# A minibinder against 5-formyltetrahydrofolate cyclo-ligase

An isoleucine at the end of a target helix is the landmark of this site: two binder helices meet over it, and its backbone takes a hydrogen bond from one of them. The target is 5-formyltetrahydrofolate cyclo-ligase from Bacteroidaceae, and the design is a 72-residue minibinder. However plausible, all structures and binding effects here are computed, not measured.

Target sequence: MSQNNETKIDSYITALMTVYSPATNESDATHWFSTEDVYEAIKKIDPGTSVSLEDVYNSLLMGGFRFQPRPGTLGCEFRWMFKQK

Starting binder: SLRRGLRRFLRLVRRYRGRLSDSEFRYLRSIGRNIARIIRREARGEIELSEPFKELIVIFAFQIIREFVGLQ

Here is the predicted structure of the unmutated complex.
């Protein structure tokens, strides 16, 4: 068991980064995930986790991911830009 | 696929059984049951899951077991 409970989300984001990297711009992005998408994937496998939406947001931000409106959504839908390696 | 990911996850739980306490084993089996529930709910049309979302589930499940058995 990891002994660092407050960095549990960071370990999930590190694992995620073995498959995806932060996209630097819209043309690099291969996948768009909401904060809720990432959070729900964690909660569905471990509903007892103390990981919060805020934890997910902060960890993605600290990992270098960019959160911005999807092209063509008129600024109404914010998503994280992922680049599949 | 999520079914393939679940099979691989459960294989790892069995392979590393000797490194797990009884409670850790039960917890990891519960992770597997949660994934199985997701598979059944999608098959029944109760939820819709994109392929990238399913990939997140598999990535996160494997991270959980890696932490218990000390793999990187």
């Amino acid at each position: 068991m990891s002994q660092n409970n407050e960095t549990k989300i960071d370990s999930y984001i590190t694992a995620l980064m073995t498959v995806y990297s932060p996209a630097t711009n819209e043309s690099d992005a291969t996948h768009w995930f909401s904060t809720e998408d990432v959070y729900e994937a964690i909660k569905k496998i471990d509903p007892g986790t103390s990981v919060s939406l805020e934890d997910v947001y902060n960890s993605l931000l600290m990992g270098g991911f960019r959160f911005q409106p999807r092209p063509g959504t008129l600024g109404c839908e914010f998503r994280w830009m992922f680049k599949q390696k | 696929s999520l079914r393939r990911g679940l099979r691989r996850f459960l294989r790892l739980v069995r392979r590393y059984r000797g490194r797990l306490s009884d409670s850790e084993f039960r917890y990891l089996r519960s992770i597997g049951r949660n994934i199985a529930r997701i598979i059944r709910r999608e098959a029944r049309g109760e939820i819709e899951l994109s392929e990238p979302f399913k990939e997140l589930i598999v990535i996160f499940a494997f991270q959980i077991i890696r932490e218990f058995v000390g793999l990187q």

Each candidate is made from the incumbent, the best design so far, and its mutations carry forward only if it takes over that role. All mutations are in the binder.

## Around target K44

The first candidate carries I38T, in helix 2, where the isoleucine rests against target K44. Relative to the starting design, predicted binding improves, and this becomes the incumbent. The threonine only grazes K44, while binder N34, I35 and I57 gain contact with target P47, I45 and K44, respectively, and some other contacts lapse. A smaller, more polar residue may let its neighbors settle better.

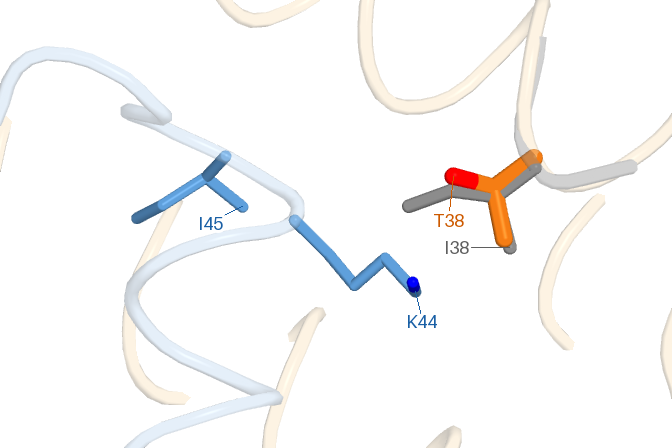
I38T beside target K44 and I45, with the old side chain gray, the new one orange and target residues blue. The close-ups each come from a single predicted structure, whose polar contacts are dashed; the text follows the consensus of the predictions, so the two can differ.

I47E changes a loop residue that has no steady contact with the target. The sequence containing it is predicted to bind more tightly and becomes the incumbent. The glutamate forms a salt bridge with target K44, so the gain probably comes from giving that positive charge a partner.

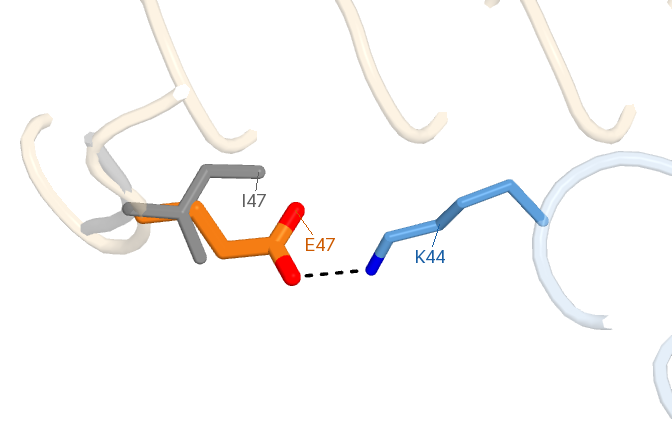
I47E with target K44.

## Helix 3 and the adjoining face of helix 2

F60L+E67K alters two helix 3 residues: F60 sits among target Y12, L16, V38, A41 and I42, and E67 hydrogen-bonds to target S11. The computed verdict is strongly detrimental. K67 keeps the hydrogen bond, while L60 loses target V38 and picks up I45. Leucine may fill this hydrophobic pocket less completely, though the charge reversal could also contribute.

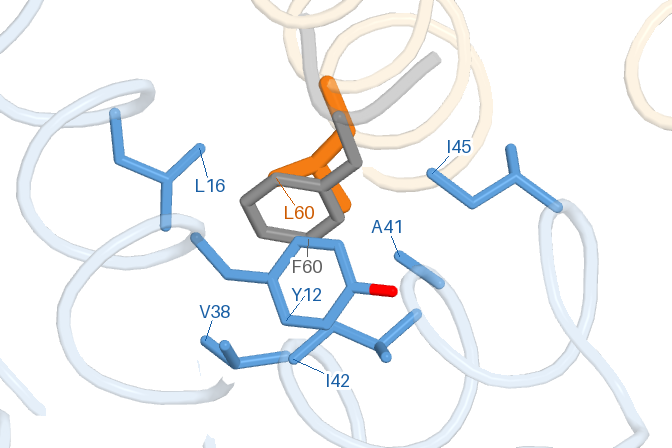
F60L among target Y12, L16, V38, A41, I42 and I45.

N34V+I59V spans both helices. Binder N34 hydrogen-bonds to the backbone of target I45 and touches I45 and P47; binder I59 lies on target A15 and V19. In this variant, the modelled association is much weaker than in the incumbent. V59 keeps its partners, but V34 gives up all of its own and merely brushes target K44. Valine's side chain cannot hydrogen-bond, which plausibly accounts for part of the loss.

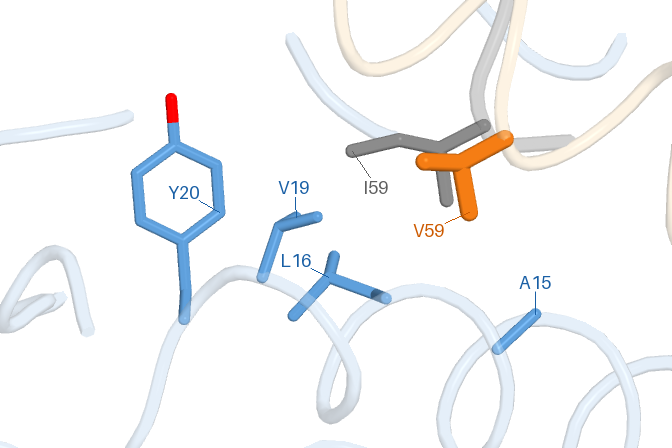
I59V from the paired mutations, with target A15, L16, V19 and Y20.

I59V alone shortens the side chain over target A15 and V19 by one carbon. Against the incumbent, predicted binding deteriorates. Valine reaches the same partners, perhaps less snugly, but the contacts give no clear explanation. The loss is smaller than with N34V+I59V, suggesting that N34V has a cost of its own.

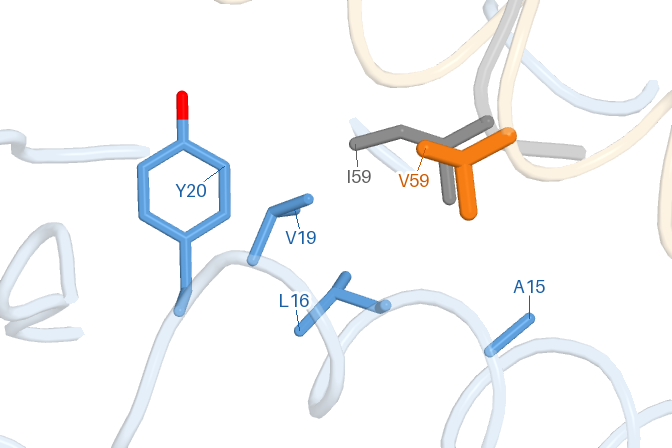
I59V alone, with target A15, L16, V19 and Y20.

P52W replaces a proline near the start of helix 3 that lies against target H31 and F33. This sequence is expected to bind more loosely. Tryptophan keeps both partners and adds packing and a hydrogen bond with target Y20, but binder F53 loses target D37 and binder L56 loses target F33. The large ring may gain its contacts at its neighbors' expense.

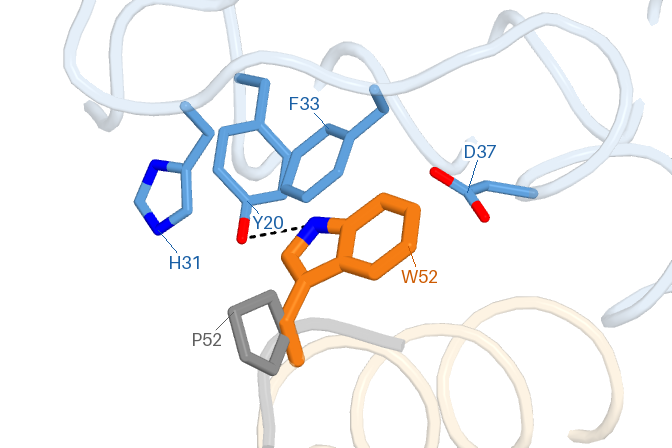
P52W near target Y20, H31, F33 and D37.

Y27A+F60K changes the helix 2 tyrosine that touches and hydrogen-bonds to target D46, along with the phenylalanine in the hydrophobic pocket. The prediction judges the pair severely detrimental. The binder cannot be placed reliably on the target, so there are no new contacts to interpret. Burying a lysine among nonpolar residues is a likely penalty, but it cannot be separated from removing the tyrosine.

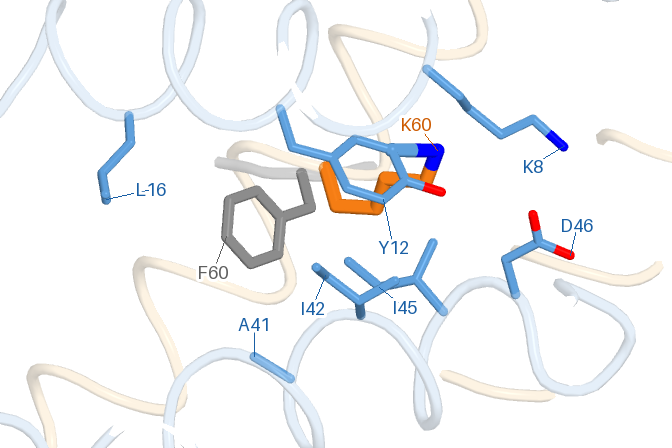
F60K with target residues including Y12, L16, A41, I42 and I45.

Q63V replaces a helix 3 glutamine that touches target A15. In this variant, the predicted hold on the target is weaker than the incumbent's. Valine meets target S11 and Y12 instead, and binder T38 loses target K44. Its branching near the backbone may suit the helix poorly, or it may be too short to reach A15.

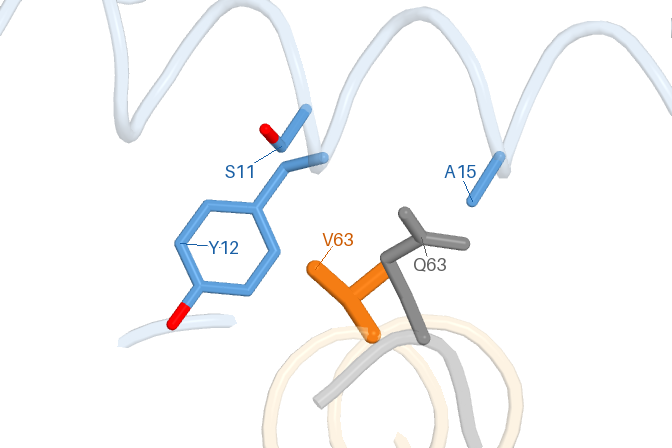
Q63V beside target S11, Y12 and A15.

F53L exchanges the helix 3 ring that spans target D37, E40, A41 and K44. Compared with the incumbent, computed binding declines. Leucine retains only A41. A broad, flat ring probably covers the carbon portions of those charged side chains in a way leucine cannot.

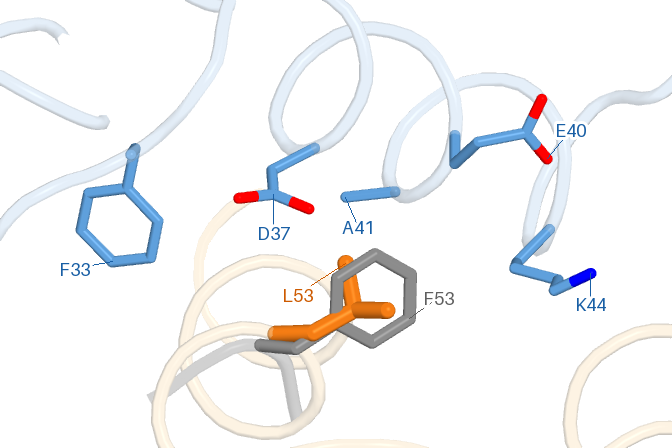
F53L with target F33, D37, E40, A41 and K44.

P52I+A61V changes the proline against target H31 and F33 and a helix 3 alanine that just reaches target I45. The sequence is predicted to bind about as tightly as the incumbent, which stays. I52 keeps the proline's partners, V61 settles on target I45, and binder S23 and Y27 reach target N5. Binder F53 and L56, however, lose target D37 and V38, respectively, so gains and losses may cancel.

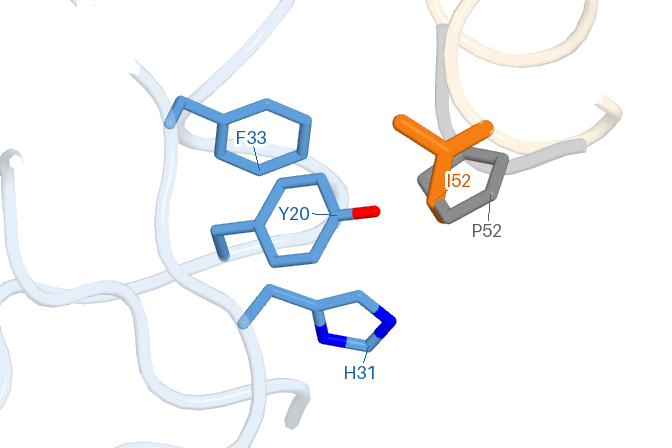
P52I beside target Y20, H31 and F33.

N34W replaces the asparagine that bonds to the backbone of target I45 and nestles against I45 and P47. The modelled verdict is heavily detrimental. Tryptophan leans on target K44 and keeps none of those interactions. As with valine here, the backbone hydrogen bond disappears, suggesting that a precise polar contact matters more than hydrophobic surface at this position.

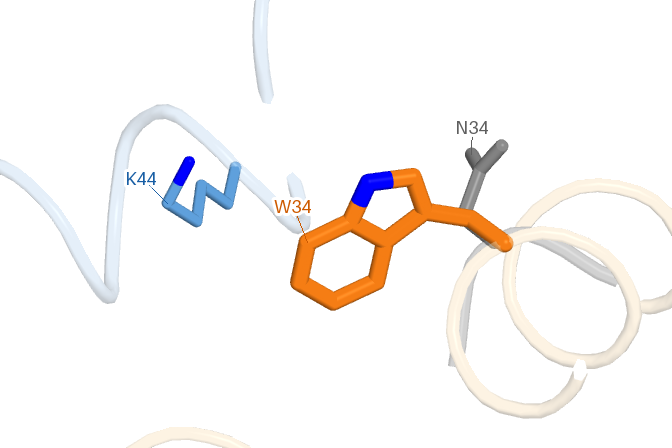
N34W near target K44, with the old binder laid onto the new pose.

F53V returns to the ring over target D37, E40, A41 and K44. In this variant, the computed interaction is weaker than in the incumbent. Valine keeps all but K44, while binder I35, P52 and I59 lose contacts and others appear. Both leucine and valine fall short of the lysine, supporting the idea that the ring's reach matters.

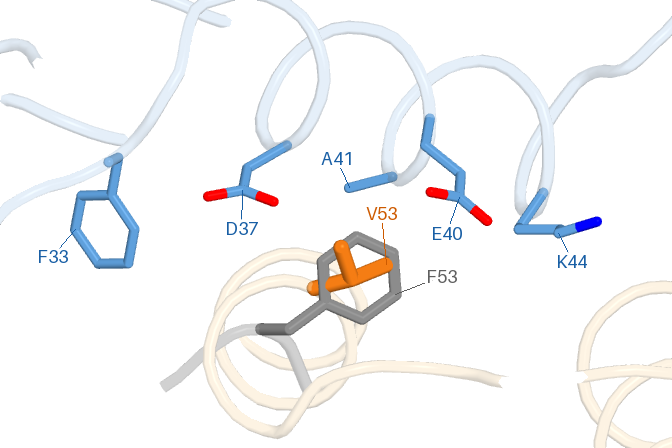
F53V with target F33, D37, E40, A41 and K44.

F60S+Q63S puts serines in place of the pocket phenylalanine and the glutamine on target A15. Relative to the incumbent, predicted binding deteriorates sharply. S60 touches only target I45, and S63 shifts to target S11 and Y12. A vacated pocket is a likely cause, consistent with the other F60 replacements, although each comes with a second mutation.

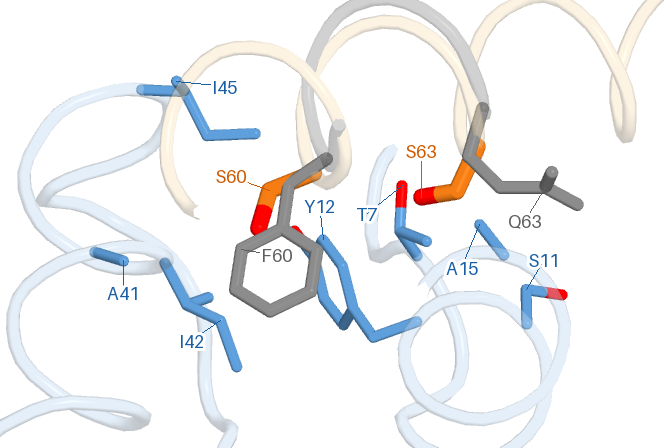
F60S+Q63S with target residues including S11, Y12, A15, A41, I42 and I45.

## The binder loop and the surface around target A41

E47W replaces the loop glutamate that pairs with target K44. The resulting sequence is predicted to bind less tightly. Tryptophan lies against the lysine but cannot form a salt bridge. Since isoleucine also does worse than glutamate here, complementary charge seems more useful than bulk.

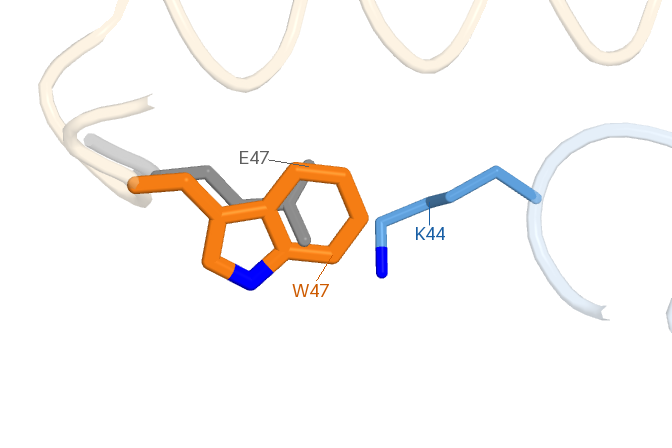
E47W with target K44.

L56N+I64Q makes two helix 3 residues polar: L56 contacts target L16, F33, V38 and A41, and I64 contacts target Y12. In this variant, the expected association is far weaker than in the incumbent. No dependable bound arrangement emerges. Amides probably pay to shed water against this largely nonpolar surface, though the share due to each mutation is unknown.

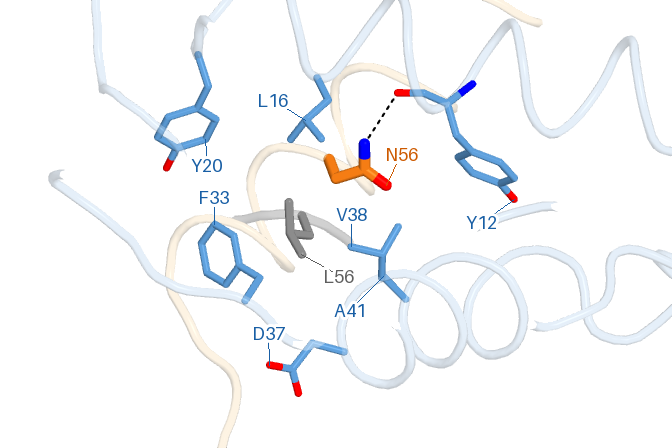
L56N with target residues including L16, F33, V38 and A41.

I57T changes a helix 3 isoleucine that rests on target A41 and K44. The computed effect is strongly detrimental. Threonine only skims target A41, K44 and I45, and binder L56 also loses A41. The substitution that helps at position 38 appears here to loosen packing in the middle of the interface.

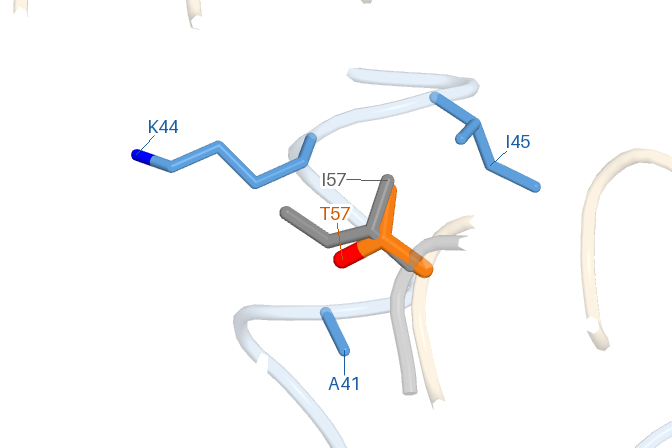
I57T beside target A41, K44 and I45.

## The flanks at target D46 and A15

I31F+I59L changes the helix 2 isoleucine on target I45 and the helix 3 isoleucine on target A15 and V19. Predicted binding improves over the incumbent, and both mutations carry forward. F31 extends to target D46 while keeping I45, and L59 retains its partners. Binder Y27 gains contact with target N5 and a hydrogen bond to T7, and binder F60 reaches target A15; binder E55 loses its hydrogen bond to target Y20, and binder L56 loses target V38. The ring may cover more surface, and leucine keeps the volume that valine lacks, but neither mutation is tested alone.

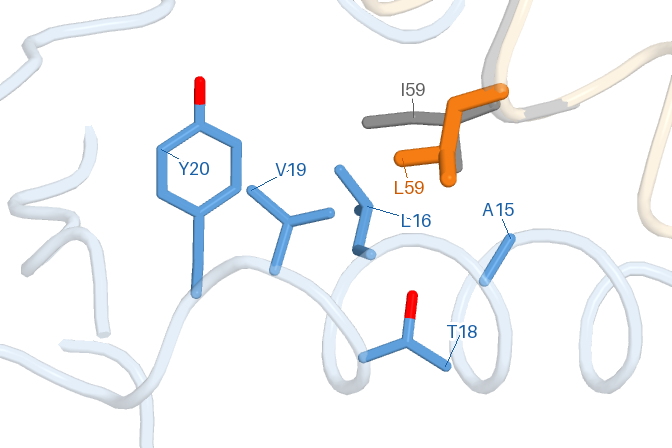
I59L with target A15, L16, T18, V19 and Y20.

Q63R lengthens and charges the side chain touching target A15. This sequence is predicted to bind with about the same tightness, and the incumbent stays. Arginine keeps A15 and adds target T14 without evident benefit. Taken with Q63V, this suggests that the position accepts long, flexible side chains more readily than a short, branched one.

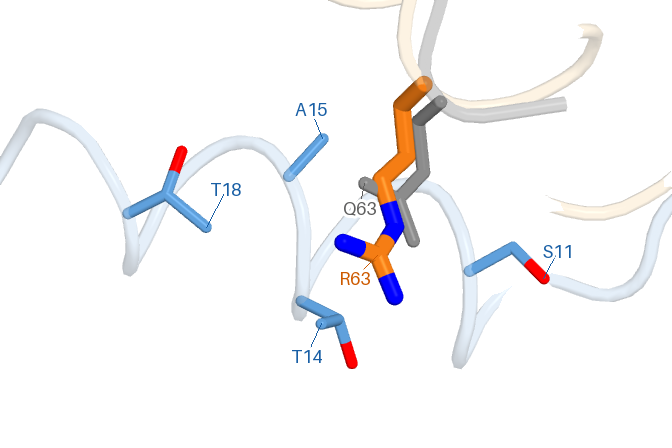
Q63R beside target S11, T14, A15 and T18.

## The whole interface

The best design carries I31F+I38T+I47E+I59L. Its predicted binding is far better than that of the starting design, and its interface is modelled with confidence.

Final binder: SLRRGLRRFLRLVRRYRGRLSDSEFRYLRSFGRNIARTIRREARGEEELSEPFKELIVLFAFQIIREFVGLQ

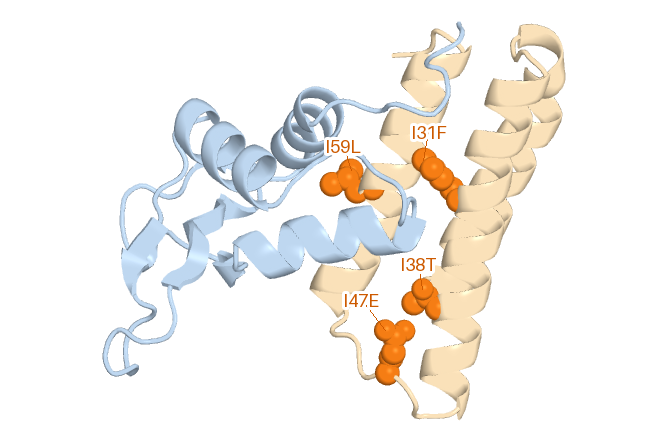
The final complex, with the target pale blue, the binder pale orange and the side chains that differ from the start as orange spheres.

The predictions favor a hydrophobic face on binder helix 3, with F60 in the pocket lined by target Y12, L16, V38, A41 and I42, and binder L56 and I57 closing around target A41. Single mutations support isoleucine at 57, a broad ring at 53 and something larger than valine at 59. The case for F60, L56 and I64 rests on paired mutations.

Around that face, the predictions favor specific polar partners: asparagine at binder 34 for the backbone of target I45, glutamate at 47 for target K44, and threonine over isoleucine at 38. Binder F31 and L59 are favored together. Binder Y27 and E67 supply hydrogen bonds whose separate value is untested, while position 63 takes glutamine or arginine and position 52 takes proline or, alongside A61V, isoleucine.

The models argue against shrinking the hydrophobic face or making it polar, against valine at 63, and against tryptophan at 34, 47 or 52, where its new contacts come at the cost of a hydrogen bond, a salt bridge or neighboring packing.